Side-chain swaps in a minibinder against a RusA endonuclease

The target was the RusA family crossover junction endodeoxyribonuclease of Lactiplantibacillus plantarum.

Target sequence: MTVKSDGWSAVIPIAPIATPRPQFRYTPKGVVTYYPEFYVHYLEEVSAYVHNHGLLNDTFFREMSKELGAIATIDFFVQAPKSQKNINKITRTTAPDVDNLLKGILDGLFKGLKIRDSRIVGAFAMKYSTMDNARTEISIKGINKVKNQK

Starting binder: NELSAEERRQRAKDRFEDLVERLAQSDDPAERAAIIRELRELERSLEDGGEPLPGADEFTMWFAFQ

Modelled complex:
């Protein structure tokens, strides 16, 4: 019998925010690194949403705990940023950078959890401009080990 | 004509999941290298739609193979 999980999925109705470069500040005691408040607030907002809506459920932990790790597929729906004219011509330098959107949503989703996002062994994310609800749609599917026979 | 963009996106996700799952299962270096080549070919195929990306403004794809 082959039972295949449908995986875990969620819609997080929070405008996606890309991880900014960390900032640093010289102090008499040394260099301190920090993230801007808007990003810290975003991580807290994502974490609170998934907690308050029961999205961190048995299915989520089952998929994330599978022996060979998990695969994330993600759609980001962002408002069209400044420089919309540049977006329609240049794709490799467009902002917000989808790599940093991916880091941001994972930082928020896994904030405070014992299971680490490093168990994600593959991620495929796409970014869309939207005039509707800015949001993140995410699926996580764990990988079962298959016996070497066969 | 843009009707197939959503289908193409879903097929790409399905293919990505299949390849990464197979990569995670494999201990054979030659097989792993072939799967990684297929992942890179998939990435290139998503860029073949010209200046506007079909169905998306931007994408990223990464996988662990170390």
């Amino acid at each position: 019998m082959t039972v295949k999980s449908d995986g875990w999925s969620a819609v997080i109705p929070i405008a996606p925010i890309a991880t900014p470069r960390p900032q640093f500040r010289y102090t008499p005691k040394g260099v301190v690194t920090y993230y801007p408040e808007f990003y810290v607030h975003y991580l807290e907002e994502v974490s609170a949403y998934v907690h308050n809506h029961g999205l961190l459920n048995d299915t989520f932990f089952r998929e994330m705990s599978k022996e060979l790790g998990a695969i994330a597929t993600i759609d980001f729906f962002v408002q069209a940023p400044k420089s919309q004219k540049n977006i329609n011509k240049i794709t490799r330098t467009t902002a917000p950078d989808v790599d940093n959107l991916l880091k941001g949503i994972l930082d928020g989703l896994f904030k405070g959890l014992k299971i680490r996002d490093s168990r994600i062994v593959g991620a495929f994310a796409m970014k869309y401009s939207t005039m509707d609800n800015a949001r993140t749609e995410i699926s996580i599917k764990g990988i079962n080990k298959v016996k070497n026979q066969k | 004509n843009e009707l197939s963009a959503e289908e193409r996106r879903q097929r790409a996700k399905d293919r990505f999941e299949d390849l990464v799952e197979r990569l995670a299962q494999s201990d054979d270096p030659a097989e792993r290298a072939a799967i990684i080549r297929e992942l890179r070919e998939l990435e290139r195929s998503l860029e073949d739609g010209g200046e506007p990306l079909p169905g998306a403004d931007e994408f990223t794809m990464w996988f662990a193979f170390q």

Every structure and binding outcome here was computed, and none was measured.

The first variant combined F16A and L46F. The binder's Phe16, on its first helix, lay against target Ile71, Gly122, Ala123 and Phe124, and its Leu46, on the second helix, also met Phe124. The variant ranked far worse and could not be placed reliably. Alanine may have left a hydrophobic patch uncovered, though either swap could have been responsible. The starting design remained the current lead.

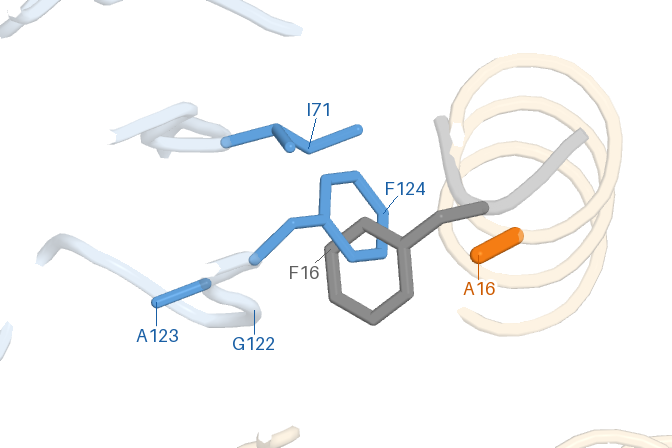
F16A beside target Ile71, Gly122, Ala123 and Phe124, with the old side chain gray, the new one orange and target residues blue. The close-ups each come from a single predicted structure, whose polar contacts are dashed; the description keeps to bonds found in a majority of the models.

F16R came next, with T60I. In the binder's strand, Thr60 touched target Val98, hydrogen-bonded to Asp99 and paired its backbone with Ala125. Predicted binding was far weaker, with no dependable pose. Burying arginine's charge in the nonpolar site of binder Phe16 was a plausible cause.

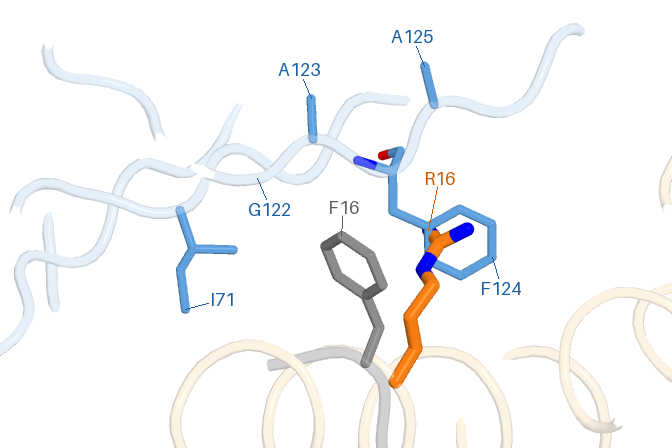
F16R laid onto the earlier pose, near target Ile71 and Phe124.

A24W and E58W introduced two tryptophans. Binder Ala24, on the first helix, touched target Leu68 and Ile143, while binder Glu58, in the strand, hydrogen-bonded to the backbone of target Val98 and formed a salt bridge with Lys127. The pair was predicted to be strongly deleterious. No trustworthy pose emerged, so crowding and loss of the salt bridge were only possible explanations.

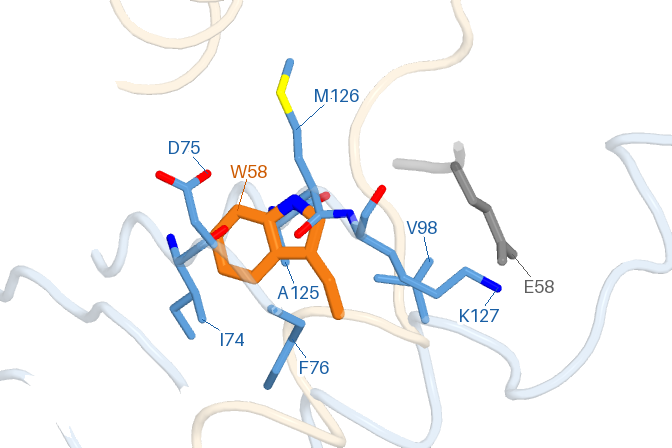
E58W laid onto the earlier pose, near target Val98 and Lys127.

F59V and F63Y altered the binder's strand, where Phe59 rested on target Phe124 and Met126, and Phe63 grazed target Val121 and Gly122. The ranking hardly moved, and neither swap was kept. Both new residues made the same contacts as the old, suggesting that position 59 did not need a ring.

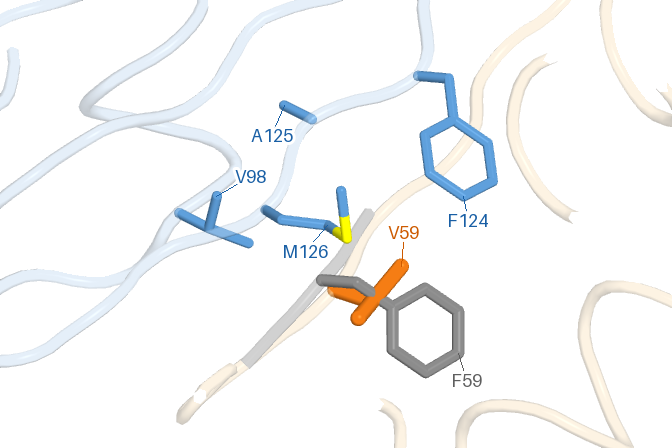
F59V beside target Phe124 and Met126.

E21D was paired with G55Y. The binder's Glu21, on the first helix, touched target Ile143, and its loop residue Gly55 brushed target Tyr128. The swaps were predicted to be neutral. Asp21 only skimmed target Ile71 and Ile143, and Tyr55 made little contact, so both positions appeared peripheral.

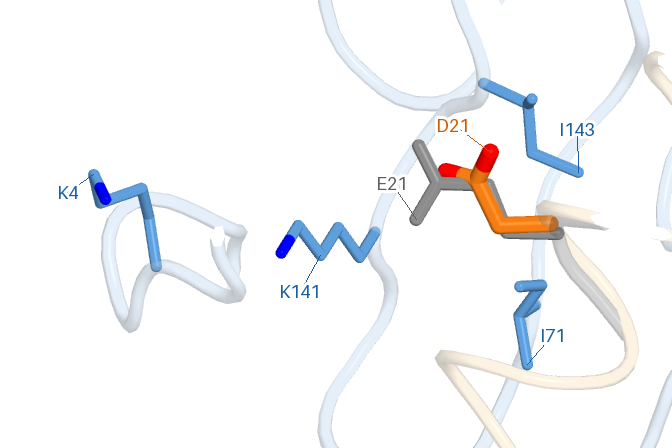
E21D near target Ile71, Lys141 and Ile143.

G55K and A56G changed the same binder loop, in which Ala56 sat against target Met126 and Tyr128. Predicted binding stayed about the same. Neither new residue held a steady contact, and binder Asp57 lost its hold on target Lys127 and Tyr128. Perhaps in compensation, binder Pro54 reached target Met126 and binder Glu17 hydrogen-bonded to target Thr73.

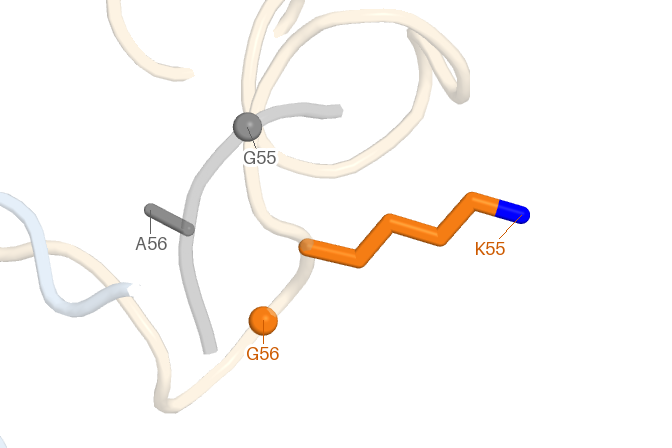
A56G and G55K, with the old binder laid onto the new pose.

K13R and E17K lay on the binder's first helix. Lys13 touched target Thr73 and Phe124 and formed a salt bridge with Asp75, while binder Glu17 lay on target Ile71 and Thr73. This variant ranked level with the current lead. Arg13 kept the bridge and added target Met126, and Lys17 kept the old contacts despite its reversed charge, hinting that reach mattered more than charge there.

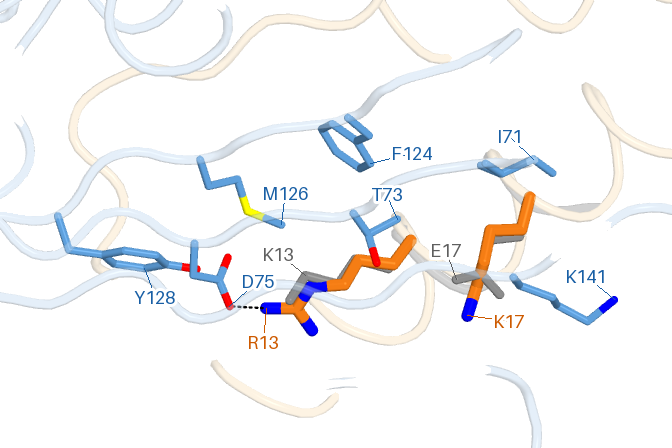
K13R and E17K with target Ile71, Thr73, Asp75 and Met126.

F16A returned with L46E, replacing two binder residues that shared target Phe124. By the model, this variant was far less likely to bind, and its placement was uncertain. Loss of the Phe16 ring was again a likely cause, though a carboxylate beside target Phe124 could have added to the cost.

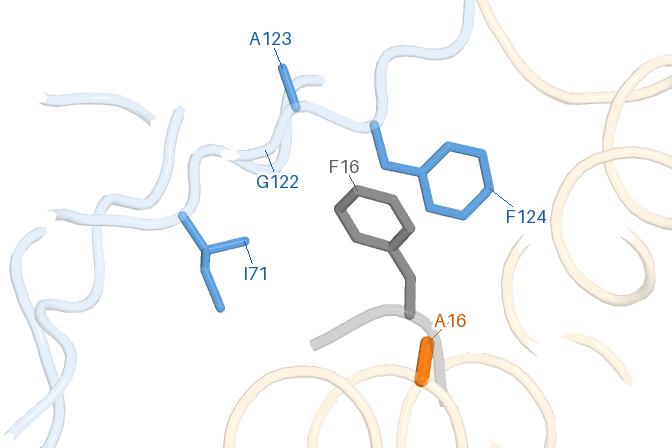
F16A laid onto the earlier pose, beside target Ile71 and Phe124.

L46W and F59W enlarged two binder side chains, both touching target Phe124 and the latter also Met126. The modelled interaction was essentially unchanged. The tryptophans reproduced those contacts, so there seemed to be room for bulk but little reward for it.

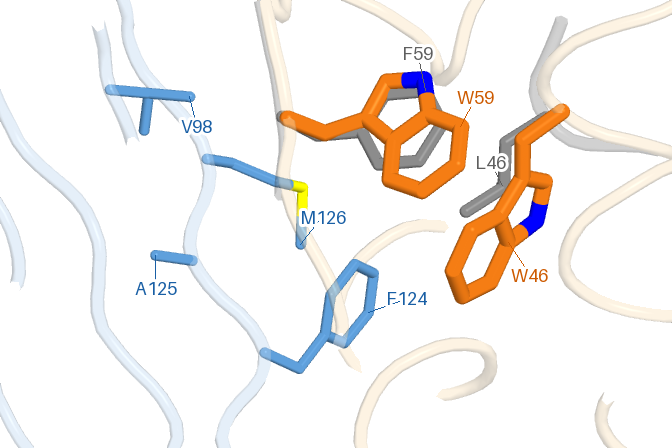
F59W and L46W around target Phe124 and Met126.

L46F was then combined with G55M, at binder positions facing target Phe124 and Tyr128 respectively. The predicted effect was neutral. Phe46 added target Met126 and Met55 settled on target Tyr128, while binder Trp62 lost target Leu102. Tolerance of L46F here pointed to F16A as the first variant's problem.

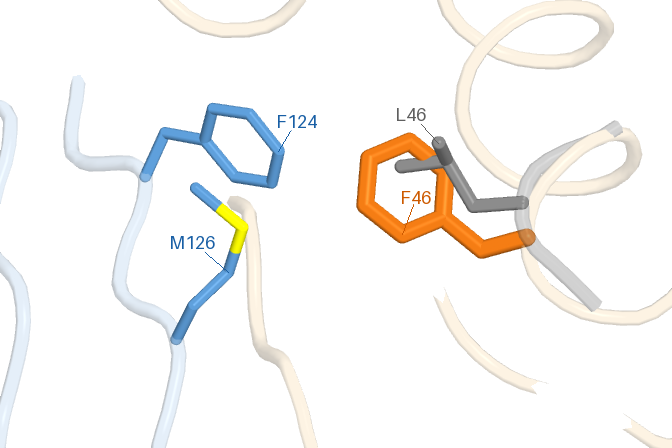
L46F beside target Phe124 and Met126.

A12Q and E21S changed the binder's first helix, where Ala12 touched target Phe124 and Glu21 touched target Ile143. The variant ranked about the same, leaving the starting design as the current lead. Gln12 retained its contact, whereas Ser21 scarcely reached the target. Binder Glu17 gained a salt bridge to target Lys141 and binder Ala24 lost target Leu68, changes that may have balanced out.

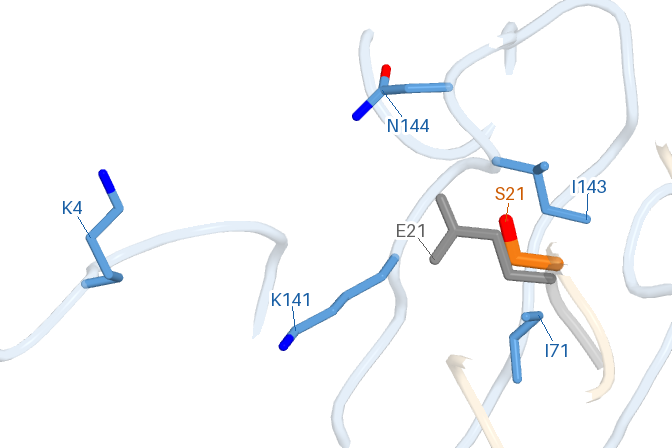
E21S near target Ile71, Lys141 and Ile143.

E21T accompanied D57V. Binder Glu21 lay on target Ile143, and Asp57, at the start of the binder's strand, touched target Lys127 and Tyr128, with hydrogen bonds to Ser129 and the Lys127 backbone. Predicted binding was stronger, and this variant became the current lead. Thr21 made only glancing contact, and Val57 kept just the packing against target Tyr128. Binder Gln25 gained target Ile143 but lost a hydrogen bond to Val146. Valine favors strands and may have suited the aromatic neighbor, but the contacts did not clearly explain the gain, and neither swap was tested alone.

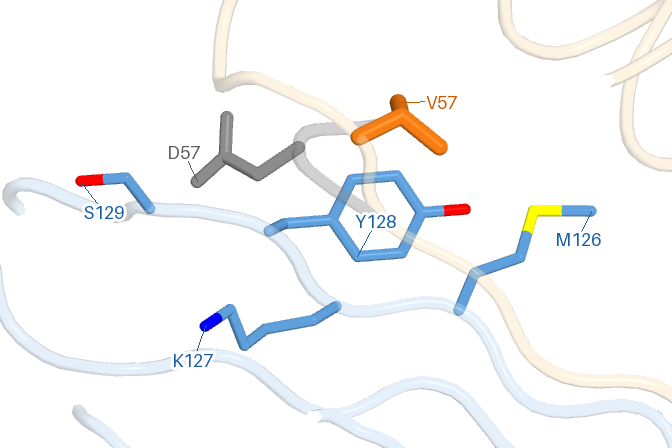
D57V beside target Lys127, Tyr128 and Ser129.

E17D and E58V were made on this new background. Binder Glu17 rested on target Ile71 and Thr73, and binder Glu58 touched target Val98 and held Lys127 through both backbone and charge. The modelled interaction got much weaker. The pose shifted, Asp17 traded its packing for a salt bridge to target Lys141, and Val58 retained only target Val98. Losing contacts on helix and strand together probably unsettled the interface.

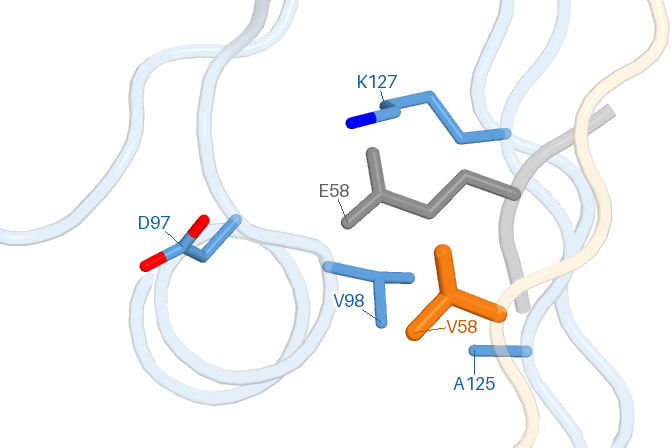
E58V near target Val98 and Lys127.

T60V and W62K changed the binder's strand. Thr60 hydrogen-bonded to target Asp99, while Trp62 covered target Leu102 and Ile120 through Ala123. Together they were predicted to be neutral. Val60 gave up that hydrogen bond and Lys62 covered less surface, but the lysine formed a possibly compensating salt bridge with target Asp99. Both kept their backbone pairing.

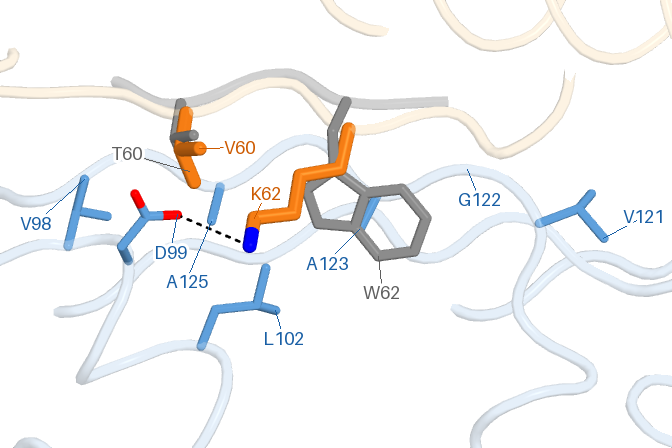
W62K and T60V with target Asp99, Leu102, Ala123 and Ala125.

A24K and E58D followed, replacing the binder alanine near target Ile143 and the binder glutamate bridged to target Lys127. By the model, binding was about as likely as before. Lys24 lay along target Leu68, Val121 and Ile143. Asp58 lost the salt bridge but kept its backbone bond to target Lys127 and reached Arg92, suggesting that a shorter acid could serve.

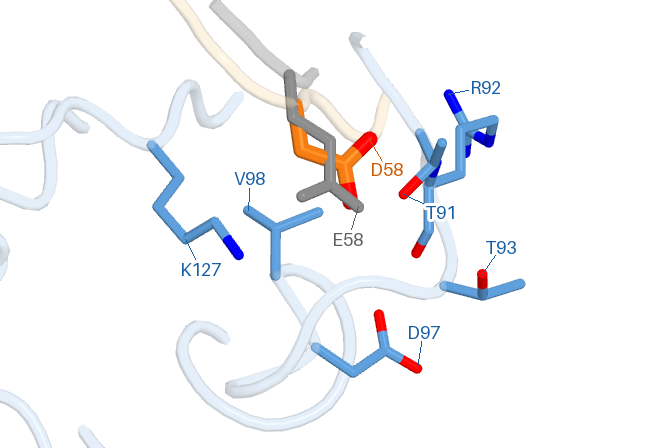
E58D among target Arg92, Asp97, Val98 and Lys127.

Q25R was tried with W62I. Binder Gln25, late in the first helix, touched target Ile143 and Val146 and bonded to the Asn144 backbone, and binder Trp62 spread across the surface around target Val121. The ranking was much the same. Arg25 lost only target Ile143, while Ile62 retained just the backbone bond to target Ala123, implying that strand pairing mattered more there than the ring.

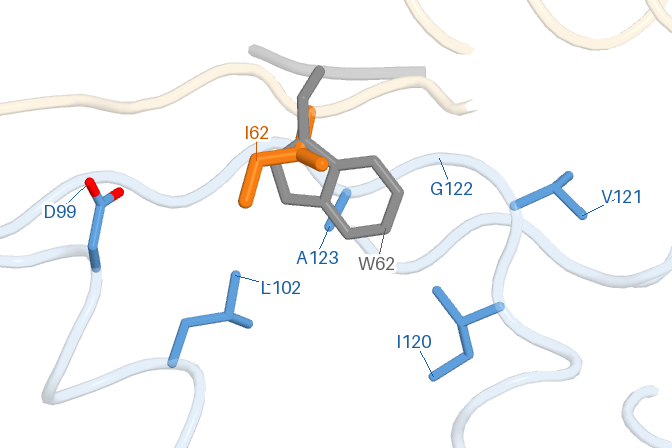
W62I near target Leu102, Val121 and Ala123.

F16N and E58R replaced the binder's ring over target Ile71 and Gly122 through Phe124, and its acid beside target Lys127. This variant ranked far below the current lead. Asn16 touched only target Phe124, Arg58 found no stable partner, and binder Glu17 and Phe59 lost packing. A small polar residue on a hydrophobic patch and a positive charge near a lysine could each have contributed.

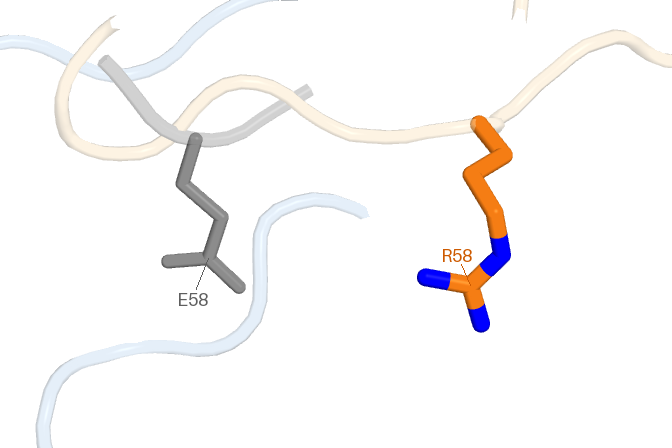
E58R, with the old binder laid onto the new pose.

A56V was combined with T60V. In the current lead, loop residue Ala56 only brushed target Lys127 and Tyr128, and binder Thr60 touched target Val98 and hydrogen-bonded to Asp99. The pair was predicted to be beneficial and was carried forward. Val56 nestled against target Met126 and Tyr128. Val60 lost the Asp99 hydrogen bond but added packing against target Ala125, and binder Leu46 slipped off target Phe124. Added nonpolar contact probably helped, although neither swap could be credited alone.

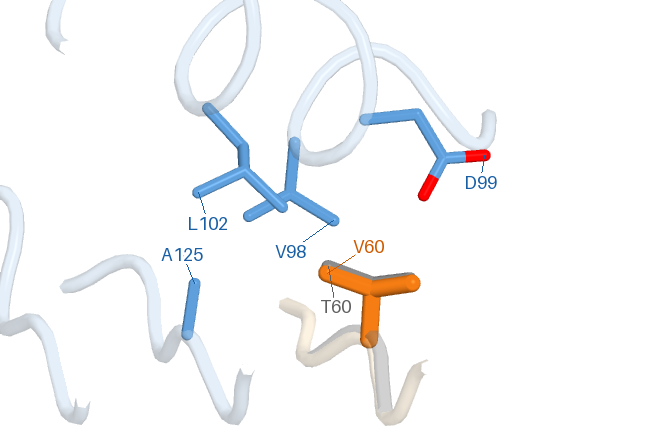
T60V beside target Val98, Asp99 and Ala125.

The best design overall carried E21T, A56V, D57V and T60V. It ranked far better than the start, and its interface was predicted with confidence.

Final binder: NELSAEERRQRAKDRFEDLVTRLAQSDDPAERAAIIRELRELERSLEDGGEPLPGVVEFVMWFAFQ

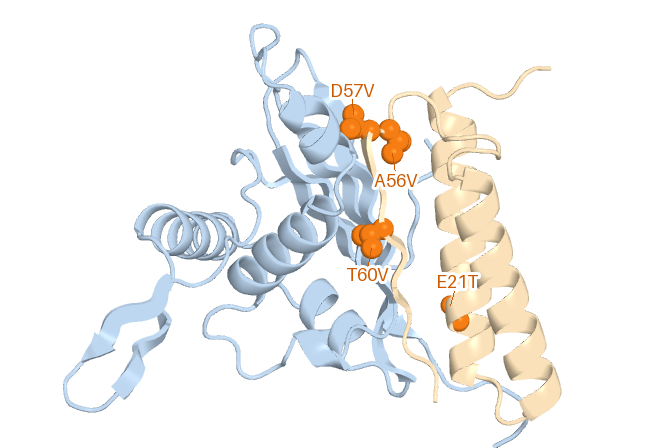
The final complex, with the target pale blue, the binder pale orange and side chains that differ from the start as orange spheres.

The predictions favored a binder that paired its strand with the target backbone at Val121, Ala123, Ala125 and Lys127 and laid a helix over target Ile71 and Phe124. On the binder, they favored phenylalanine at 16, a positive side chain at 13 facing target Asp75, and an acid at 58 near target Lys127. Valines at 56, 57 and 60, along with threonine at 21, accompanied the predicted gains. Binder positions 46 and 59 accepted hydrophobic residues of different sizes, and 21, 55 and 62 tolerated varied chemistry. The swaps to avoid, by the model, were small or polar residues at 16 and non-acidic ones at 58: every variant carrying one ranked far worse, though always alongside a second swap.